Substitutions in a minibinder against a DUF1801 domain protein

The target is a DUF1801 domain-containing protein from Bacteroidota.

Target sequence: MASSKPQTIDDYMAAFPQSTQQAMQVVRDTIHSALPGLEETISYAIPAFKSKGKCLVYFAGYKTHVGMYPVPTAHPALSKAYEGYKTSGKGAVQFPLNKKMPVALIKKTVKLMYVEQLQKLKG

Starting binder sequence: QKEELSEDELDDLKEKVIEEVQEDFMYKVLKDNQLDDKDEELEDFFEKIMDKLPKKLEKAKNKEEIKQVAKEIKKEFEKFFKKYKKKVKKQ

The two are predicted to dock like this:
């Protein structure tokens, strides 16, 4: 297979500068800490985490930030916390590489995303 | 009023366009209840776009050409999703 796509999150991250790899590793570890039992995958050529056969959260490395998707930044529990971050209004959040990854906020975020995904499965 | 961008500023704008295209696609896939996030057709379309987009942007020489590439790619998205949604509806 001619690898234009990474096969694992490790393969994906290896293509980036060391500082970006470190930031992405923090995000990756944080997601696992928040929601034990998620499966790693690559979907749409970027890292993703699966729960019950569906992807829950994605992240990607960029020149100056780590992107995370699809973050519900308008959720009342999150909206104030995300005012200090660049967001697309379409569920993308940018975590700048020149600052520490906001571990507590990421944990809170992915737990809310998981609850919302469970609600969609029940509806 | 035209702005002349440096080579570095053009590269930054190209990277931003690529990121925005990816974000738009992920948003539509994950927010639209009629789209399947593991559908092979969706992944094949995305792969084609992400292969084509950087190549088209490489040829763009200024801000206006970059904007035109972005507009063309967004049109391809809208056309694809209209056809894709019709297929899902029939199933």
């Amino acid at each position: 297979m001619a690898s234009s796509k990474p096969q694992t999150i490790d393969d994906y991250m290896a293509a980036f500068p060391q500082s970006t790899q470190q930031a992405m590793q923090v995000v990756r570890d944080t997601i696992h800490s928040a929601l034990p039992g998620l499966e790693e995958t690559i979907s749409y050529a970027i890292p993703a985490f699966k729960s019950k056969g569906k992807c829950l959260v994605y992240f990607a490395g960029y020149k100056t930030h780590v992107g995370m998707y699809p973050v519900p930044t308008a959720h009342p529990a999150l909206s104030k916390a995300y005012e200090g971050y660049k967001t697309s209004g379409k569920g993308a959040v940018q975590f700048p590489l020149n600052k520490k990854m906001p571990v507590a906020l990421i944990k809170k975020t992915v737990k809310l995303m998981y609850v919302e995904q469970l609600q969609k499965l029940k509806g | 009023q035209k702005e002349e961008l440096s080579e570095d500023e053009l590269d930054d704008l190209k990277e931003k366009v690529i990121e925005e295209v990816q974000e738009d696609f992920m948003y539509k896939v994950l927010k639209d209840n009629q789209l399947d996030d593991k559908d092979e057709e969706l992944e094949d379309f995305f792969e084609k776009i992400m292969d084509k987009l950087p190549k088209k942007l490489e040829k763009a020489k200024n801000k206006e050409e970059i904007k035109q590439v972005a507009k063309e790619i967004k049109k391809e998205f809208e056309k694809f999703f209209k056809k894709y949604k019709k297929k899902v509806k029939k199933q």

Every structure and outcome here comes from computation, so "better" and "worse" reflect predictions and not measured affinities.

What happens when the starting binder takes D24Q in helix 1 and E43K in helix 2? Predicted affinity is essentially unchanged, and the starting design remains the current lead. Asp24 forms a salt bridge with target Lys90, which neutral Gln24 gives up, and Lys43 only grazes target Tyr44, where Glu43 rested. Binder Asp37 gains a salt bridge with target Lys50, which may offset these losses.

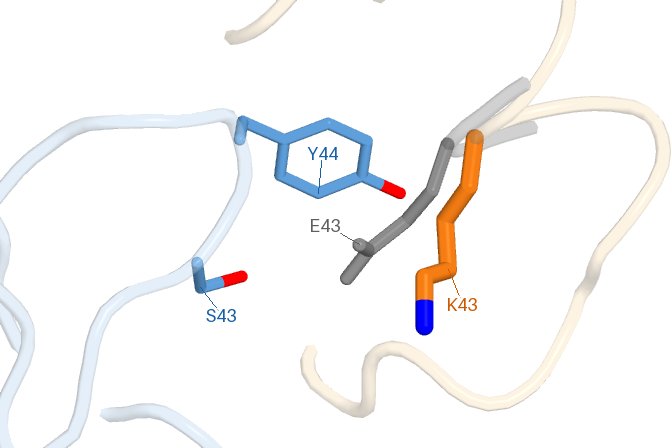
E43K beside target Ser43 and Tyr44, with the old side chain gray, the new one orange and target residues blue. Only one of the repeated predictions is pictured each time, with dashes for its possible hydrogen bonds; the text counts only contacts that most of the models share.

How does D36S, in the loop after helix 1, fare? It is predicted to be harmless but brings no advantage, so it is not kept. Asp36 merely brushes target Tyr44, while Ser36 hydrogen-bonds to it through the backbone, an interaction that needs no particular side chain.

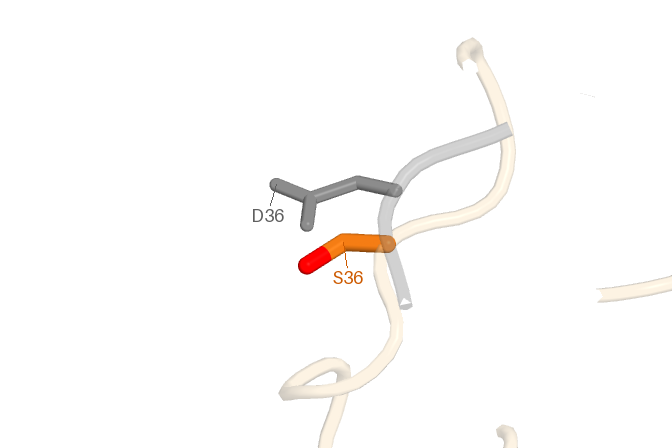
D36S, with no target residue near enough to be drawn.

What about E19G, Y27V and L30W in helix 1, with Q34I in the loop? This mutant is disfavored by the calculation and cannot be placed reliably on the target. In the current lead, Glu19 hydrogen-bonds to target His65 and Gln94, Tyr27 lies against target Lys90, and Leu30 meets target Tyr58 and Pro70, while Gln34 has no lasting partner. Several contact points change together, so no single substitution can be blamed.

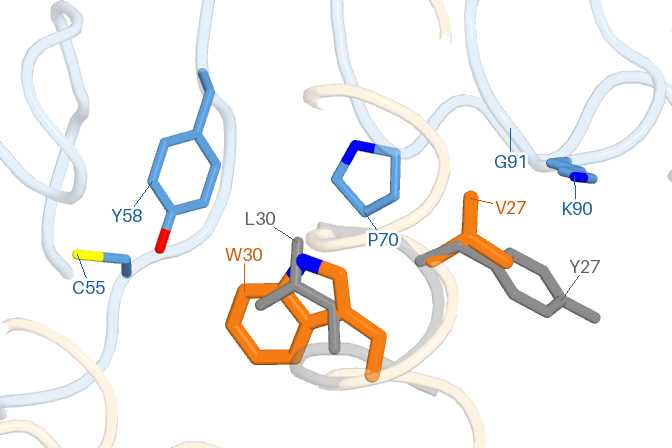
L30W and Y27V laid onto the earlier pose, near target Cys55, Tyr58, Pro70 and Lys90.

Does L30V alone make a difference? Computed binding stays about level, and the current lead stands. The smaller valine still reaches target Tyr58 and Pro70, although the binder shifts and its Glu19 loses the hydrogen bonds to target His65 and Gln94. This nonpolar patch seems to accept more than one side-chain size.

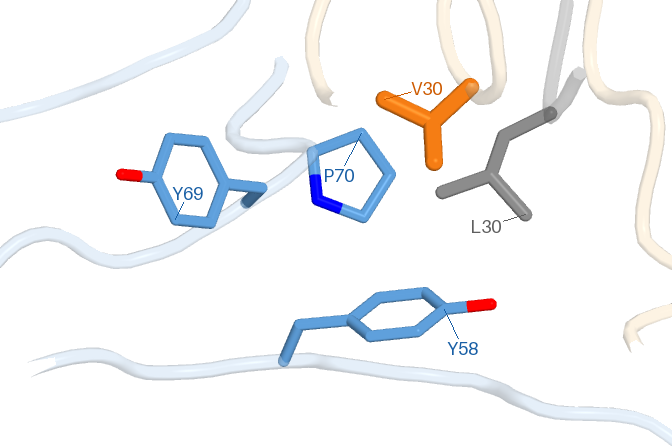
L30V near target Tyr58, Tyr69 and Pro70.

How do D12V and Q22H in helix 1 do alongside E43D and F46Y in helix 2? Predicted affinity is lower, and no dependable pose emerges. Valine cannot reproduce the salt bridge from Asp12 to target Lys63, and histidine may not match the hydrogen bond from Gln22 to target Tyr62. Binder Glu43 and Phe46 both lie against target Tyr44, so that site is altered too. Any of these changes could contribute.

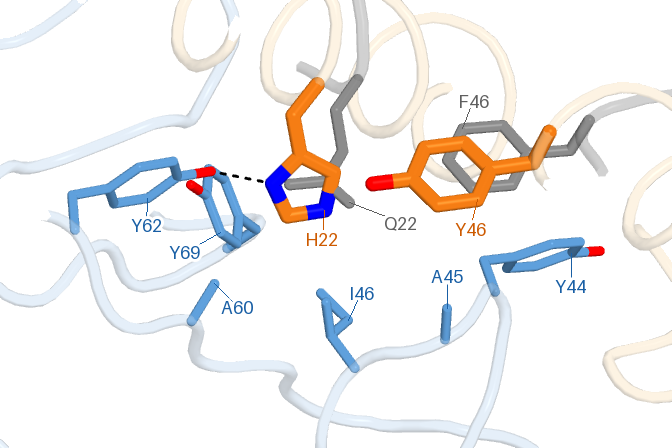
Q22H and F46Y with target residues including Tyr44, Ile46 and Tyr62.

What follows from K16D, E19R, M26I and L30W, all in helix 1? The combination is favored by the calculation and becomes the current lead. Position 16 has no steady partner before or after. Arg19 keeps contact with target Tyr62 but drops the hydrogen bonds of Glu19. Ile26 retains target Tyr58 while leaving Tyr44, and Trp30 retains target Pro70 while leaving Tyr58. Meanwhile, binder Gln22 gains a hydrogen bond to the backbone of target Tyr44, and binder Glu23 gains one to target Tyr69. The helix may sit better overall, but the credit belongs to the set.

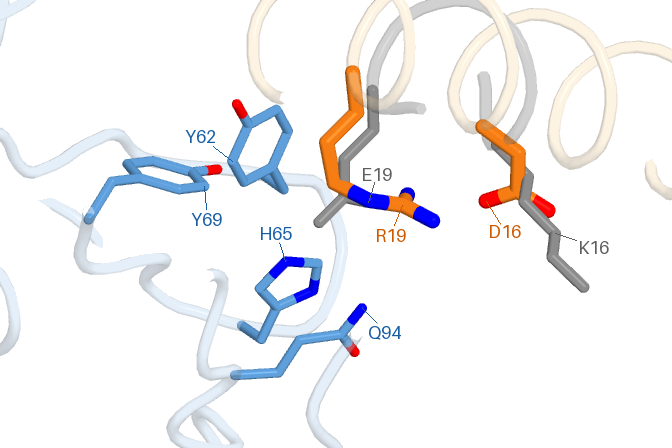
E19R and K16D with target Tyr62, His65, Tyr69 and Gln94.

Does E78S in helix 3 matter? The calculation is indifferent, and the substitution is not retained. Neither glutamate nor serine at this position makes steady contact with the target, which probably explains the tolerance.

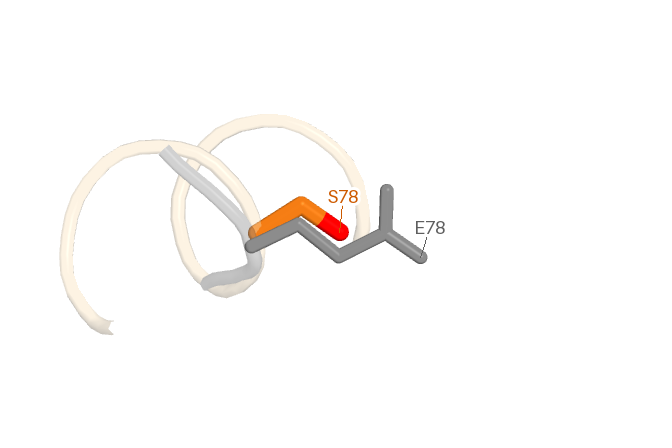
E78S, with no target residue close enough to show.

What does Y27D do in helix 1? It is predicted to be harmful. Like Tyr27, Asp27 touches target Lys90, but it forms no salt bridge despite the opposite charge, and binder Glu23 loses its hydrogen bond to target Tyr69. A broad ring may suit the lysine's hydrocarbon stem better than a short acid does.

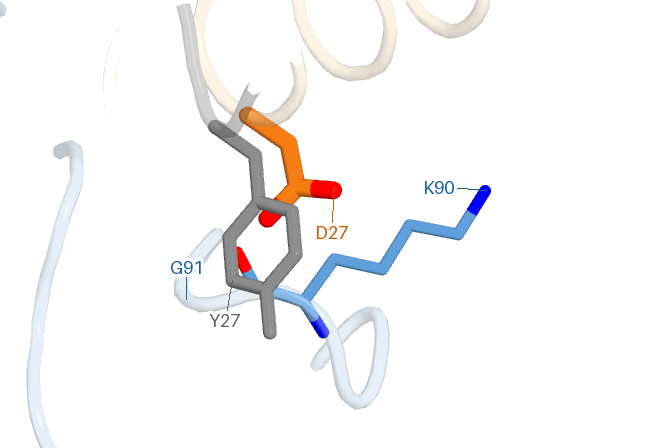
Y27D beside target Lys90 and Gly91.

What is the effect of E23M in helix 1 with E43D, F46Y and D51E in helix 2? Computed binding goes down sharply. Met23 keeps the contacts with target Tyr69 and Ala92 but lacks glutamate's hydrogen bond to Tyr69. The shorter Asp43 loses the hydrogen bonds of Glu43 to target Ser43 and the Tyr44 backbone, although Tyr46 now bonds to that backbone. Position 51 hardly engages the target in either form. The lost polar contacts may matter, but their individual costs are unknown.

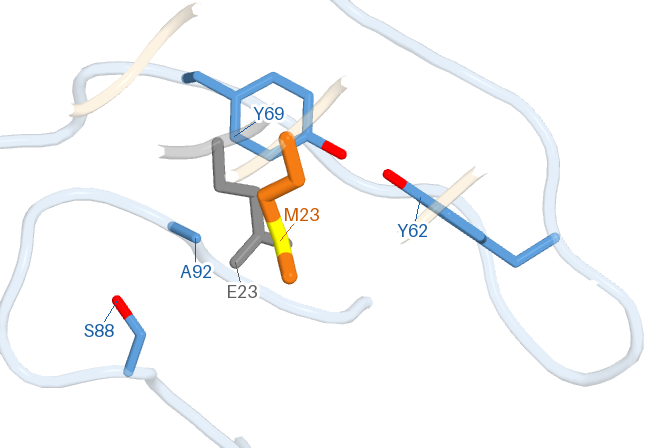
E23M among target Tyr62, Tyr69, Ser88 and Ala92.

How does the binder respond to R19G in helix 1 and E72D in helix 3? The mutant is disfavored by the calculation. Arg19 rests on target Tyr62, which glycine scarcely reaches, and the bond from binder Glu23 to target Tyr69 disappears. Position 72 has no steady target contact either way. Glycine is the likelier cause, since it removes a side chain and tends to destabilize helices, though it is not tested alone.

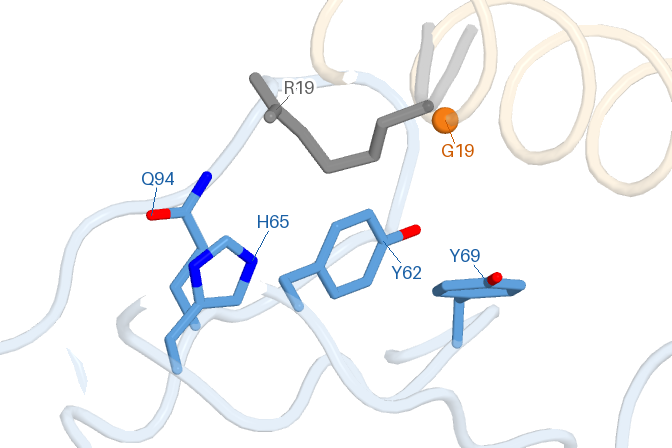
R19G near target Tyr62, His65, Tyr69 and Gln94.

What does Q22R in helix 1 bring? Predicted affinity is higher, and this mutant becomes the current lead. Arginine keeps glutamine's contact with target Ile46 and its hydrogen bonds to target Tyr62 and the Tyr44 backbone. The new contacts come from binder Ile26, which now also meets target Tyr44 and Tyr69. The longer side chain may let the helix settle more closely against these rings.

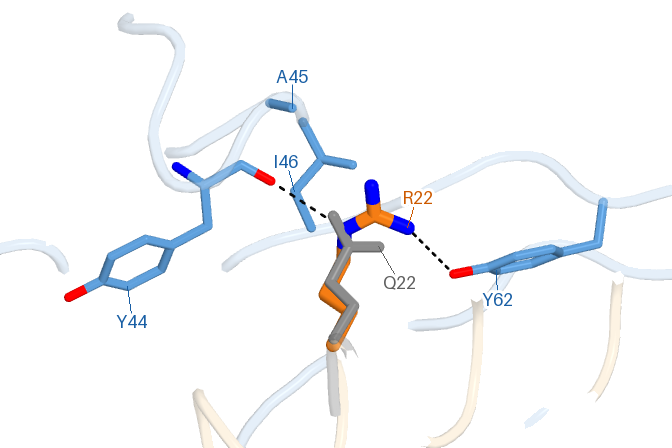
Q22R with target Tyr44, Ala45, Ile46 and Tyr62.

And D12N, earlier in the same helix? It is predicted to be harmless, with no gain, so Asp12 stays. The salt bridge with target Lys63 becomes a hydrogen bond, suggesting that a neutral polar partner is enough here.

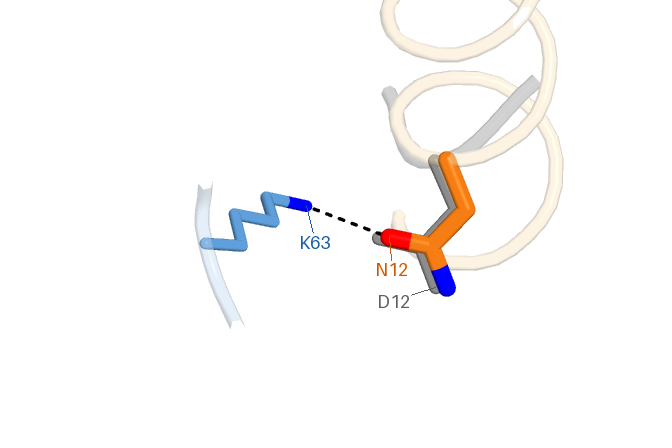
D12N beside target Lys63.

What comes of I26Q and Y27Q in helix 1, N33D in the loop and F46L in helix 2? Predicted affinity is much lower, and the binder's placement becomes uncertain. In the current lead, Ile26 sits among target Tyr44, Tyr58 and Tyr69, a setting likely to suit polar glutamine poorly. The mutant also removes the rings that meet target Lys90 and Tyr44, and adds an acid where Asn33 brushes target Lys120. These effects cannot be separated.

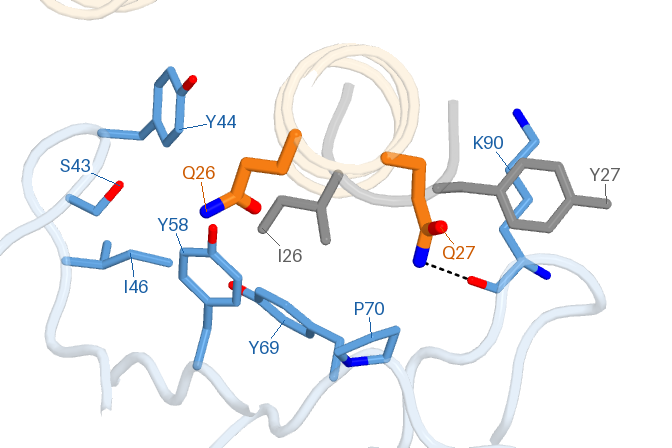
I26Q and Y27Q with target residues including Tyr44, Tyr58, Tyr69 and Lys90.

How does Y27V in helix 1 fare with L42E in helix 2? The pair is strongly disfavored by the calculation. Val27 still touches target Lys90. Glu42 hydrogen-bonds to target Tyr44, which Leu42 only skimmed, but binder Glu43 loses its contact with that ring and its hydrogen bond to target Ser43. Either substitution could be responsible.

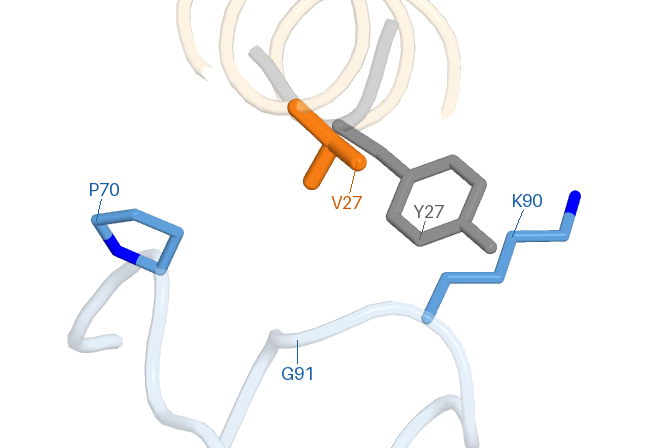
Y27V near target Pro70, Lys90 and Gly91.

What happens with E15A in helix 1 and E43V in helix 2? Computed binding goes up, and both are carried into the current lead. Ala15 abandons the contacts of Glu15 with target Tyr62 and Lys63. Val43 gives up the hydrogen bonds to target Ser43 and the Tyr44 backbone. The binder shifts: its Arg19 reaches target His65, its Ile26 meets target Ile46, and its Val29 backbone bonds to target Lys54, while its Arg22 releases target Tyr62. Trimming the glutamates may permit a better fit, though neither change is isolated.

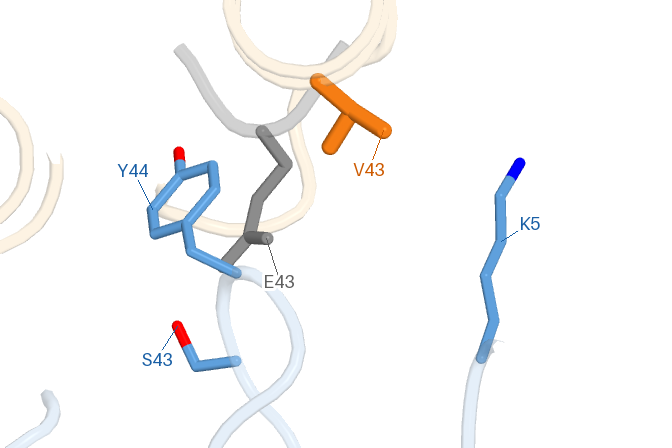
E43V near target Lys5, Ser43 and Tyr44.

What does L42E do by itself? It is predicted to be very harmful. Glu42 again replaces a glancing contact with a hydrogen bond to target Tyr44. However, binder Val29 and Trp30 lose their backbone bonds to target Lys54, and Trp30 loses its bond to the target Cys55 backbone, gaining contact with target Lys120 instead. Leucine may help hold the nearby loop and helices in position. This substitution could also account for much of the decline seen when it accompanied Y27V.

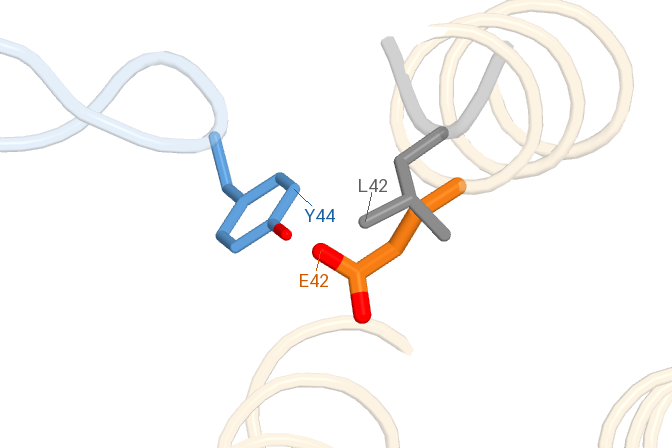
L42E beside target Tyr44.

What about D8K and D11A near the start of helix 1? Computed binding goes down. Neither aspartate has a steady target partner, nor does Ala11, but Lys8 brings a positive charge close to target Lys63. The bonds from binder Val29 and Trp30 to target Lys54 and Cys55 are also lost. Repulsion is a plausible cause, although the pair is only tested together.

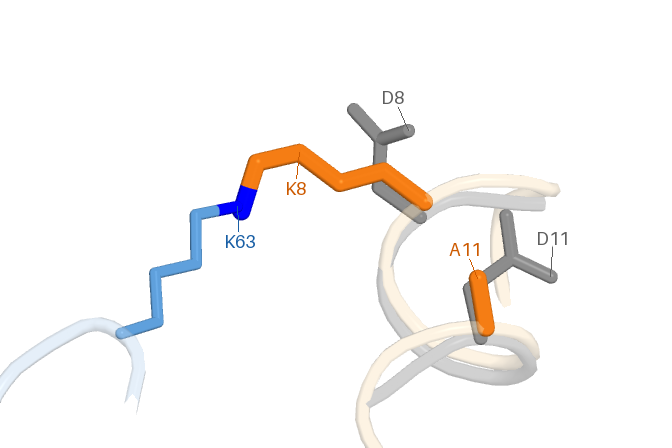
D8K and D11A with target Lys63.

How do R19S and Y27F in helix 1 work with D36N in the loop and L42V in helix 2? Predicted affinity is far lower, with no trustworthy pose. Serine is probably too short to replace Arg19 against target Tyr62 and His65. The other positions touch the target only lightly in the current lead, but Leu42 has already proved sensitive, so the cause remains open.

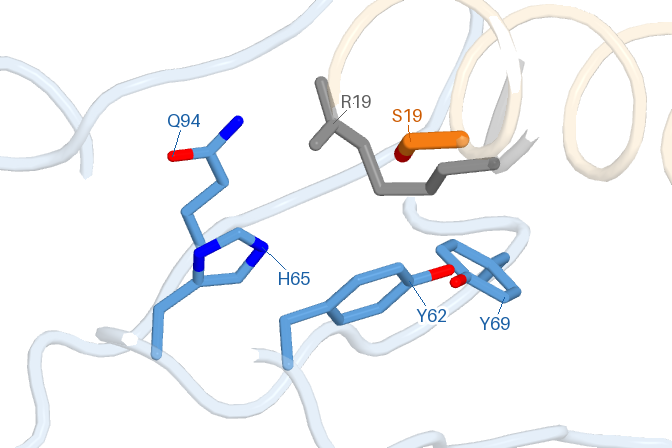
R19S near target Tyr62, His65, Tyr69 and Gln94.

What results from Y27L in helix 1, D32K and N33G in the loop, and F80W in helix 3? The mutant is disfavored by the calculation. Leu27 makes fuller contact with target Pro70 and Lys90 than tyrosine did, and position 80 has no steady partner in either form. However, Lys32 loses the backbone bond of Asp32 to target Lys54, Gly33 loses the bond of Asn33 to the target Lys120 backbone, and binder Val29 and Trp30 release target Lys54. Added positive charge and flexibility may unsettle the loop beside these lysines.

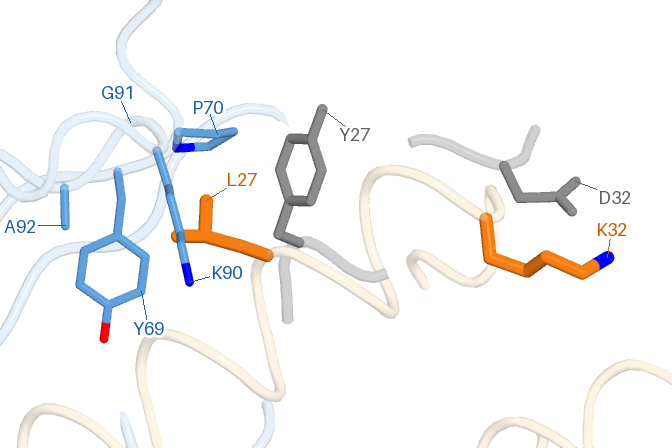
Y27L and D32K with target residues including Tyr69, Pro70 and Lys90.

The best design overall carries E15A, K16D, E19R, Q22R, M26I, L30W and E43V. Its predicted binding is far better than that of the starting design, and its interface is modelled with confidence.

Final binder sequence: QKEELSEDELDDLKADVIREVREDFIYKVWKDNQLDDKDEELVDFFEKIMDKLPKKLEKAKNKEEIKQVAKEIKKEFEKFFKKYKKKVKKQ

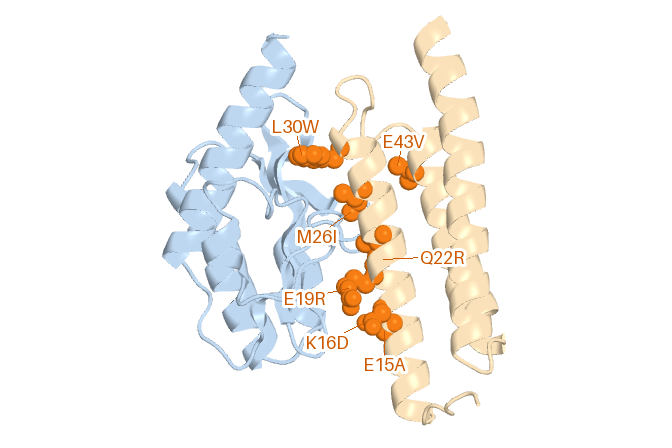
The final complex, with the target pale blue, the binder pale orange and side chains that differ from the start as orange spheres.

Against this target, the predictions favor a first helix fitted to a tyrosine-rich surface. Binder position 26 suits a nonpolar side chain such as isoleucine, among target Tyr44, Ile46, Tyr58 and Tyr69, and position 30 suits a hydrophobic one against target Pro70. Binder Phe25, Val29 and Phe46 add cover for target Tyr44. Arginine at 22 is the only gain traced to a single substitution. The best model also has a long side chain at 19 against target Tyr62 and His65, glutamate at 23 against target Tyr69 and Ala92, and small nonpolar residues at 15 and 43.

Around this core, the favored design offers polar partners to the target's lysines: binder Asp12 to Lys63, where asparagine also served in an earlier lead, Asp37 to Lys50, Glu47 to Lys5, and the end of helix 1 and its loop to Lys54 and Lys120. The predictions argue against aspartate at binder position 27 and especially glutamate at 42, even though the latter makes a hydrogen bond. Less certainly, because these changes come only in combinations, they discourage a tiny residue at 19, a polar one at 26, and new positive charge near the target's lysines.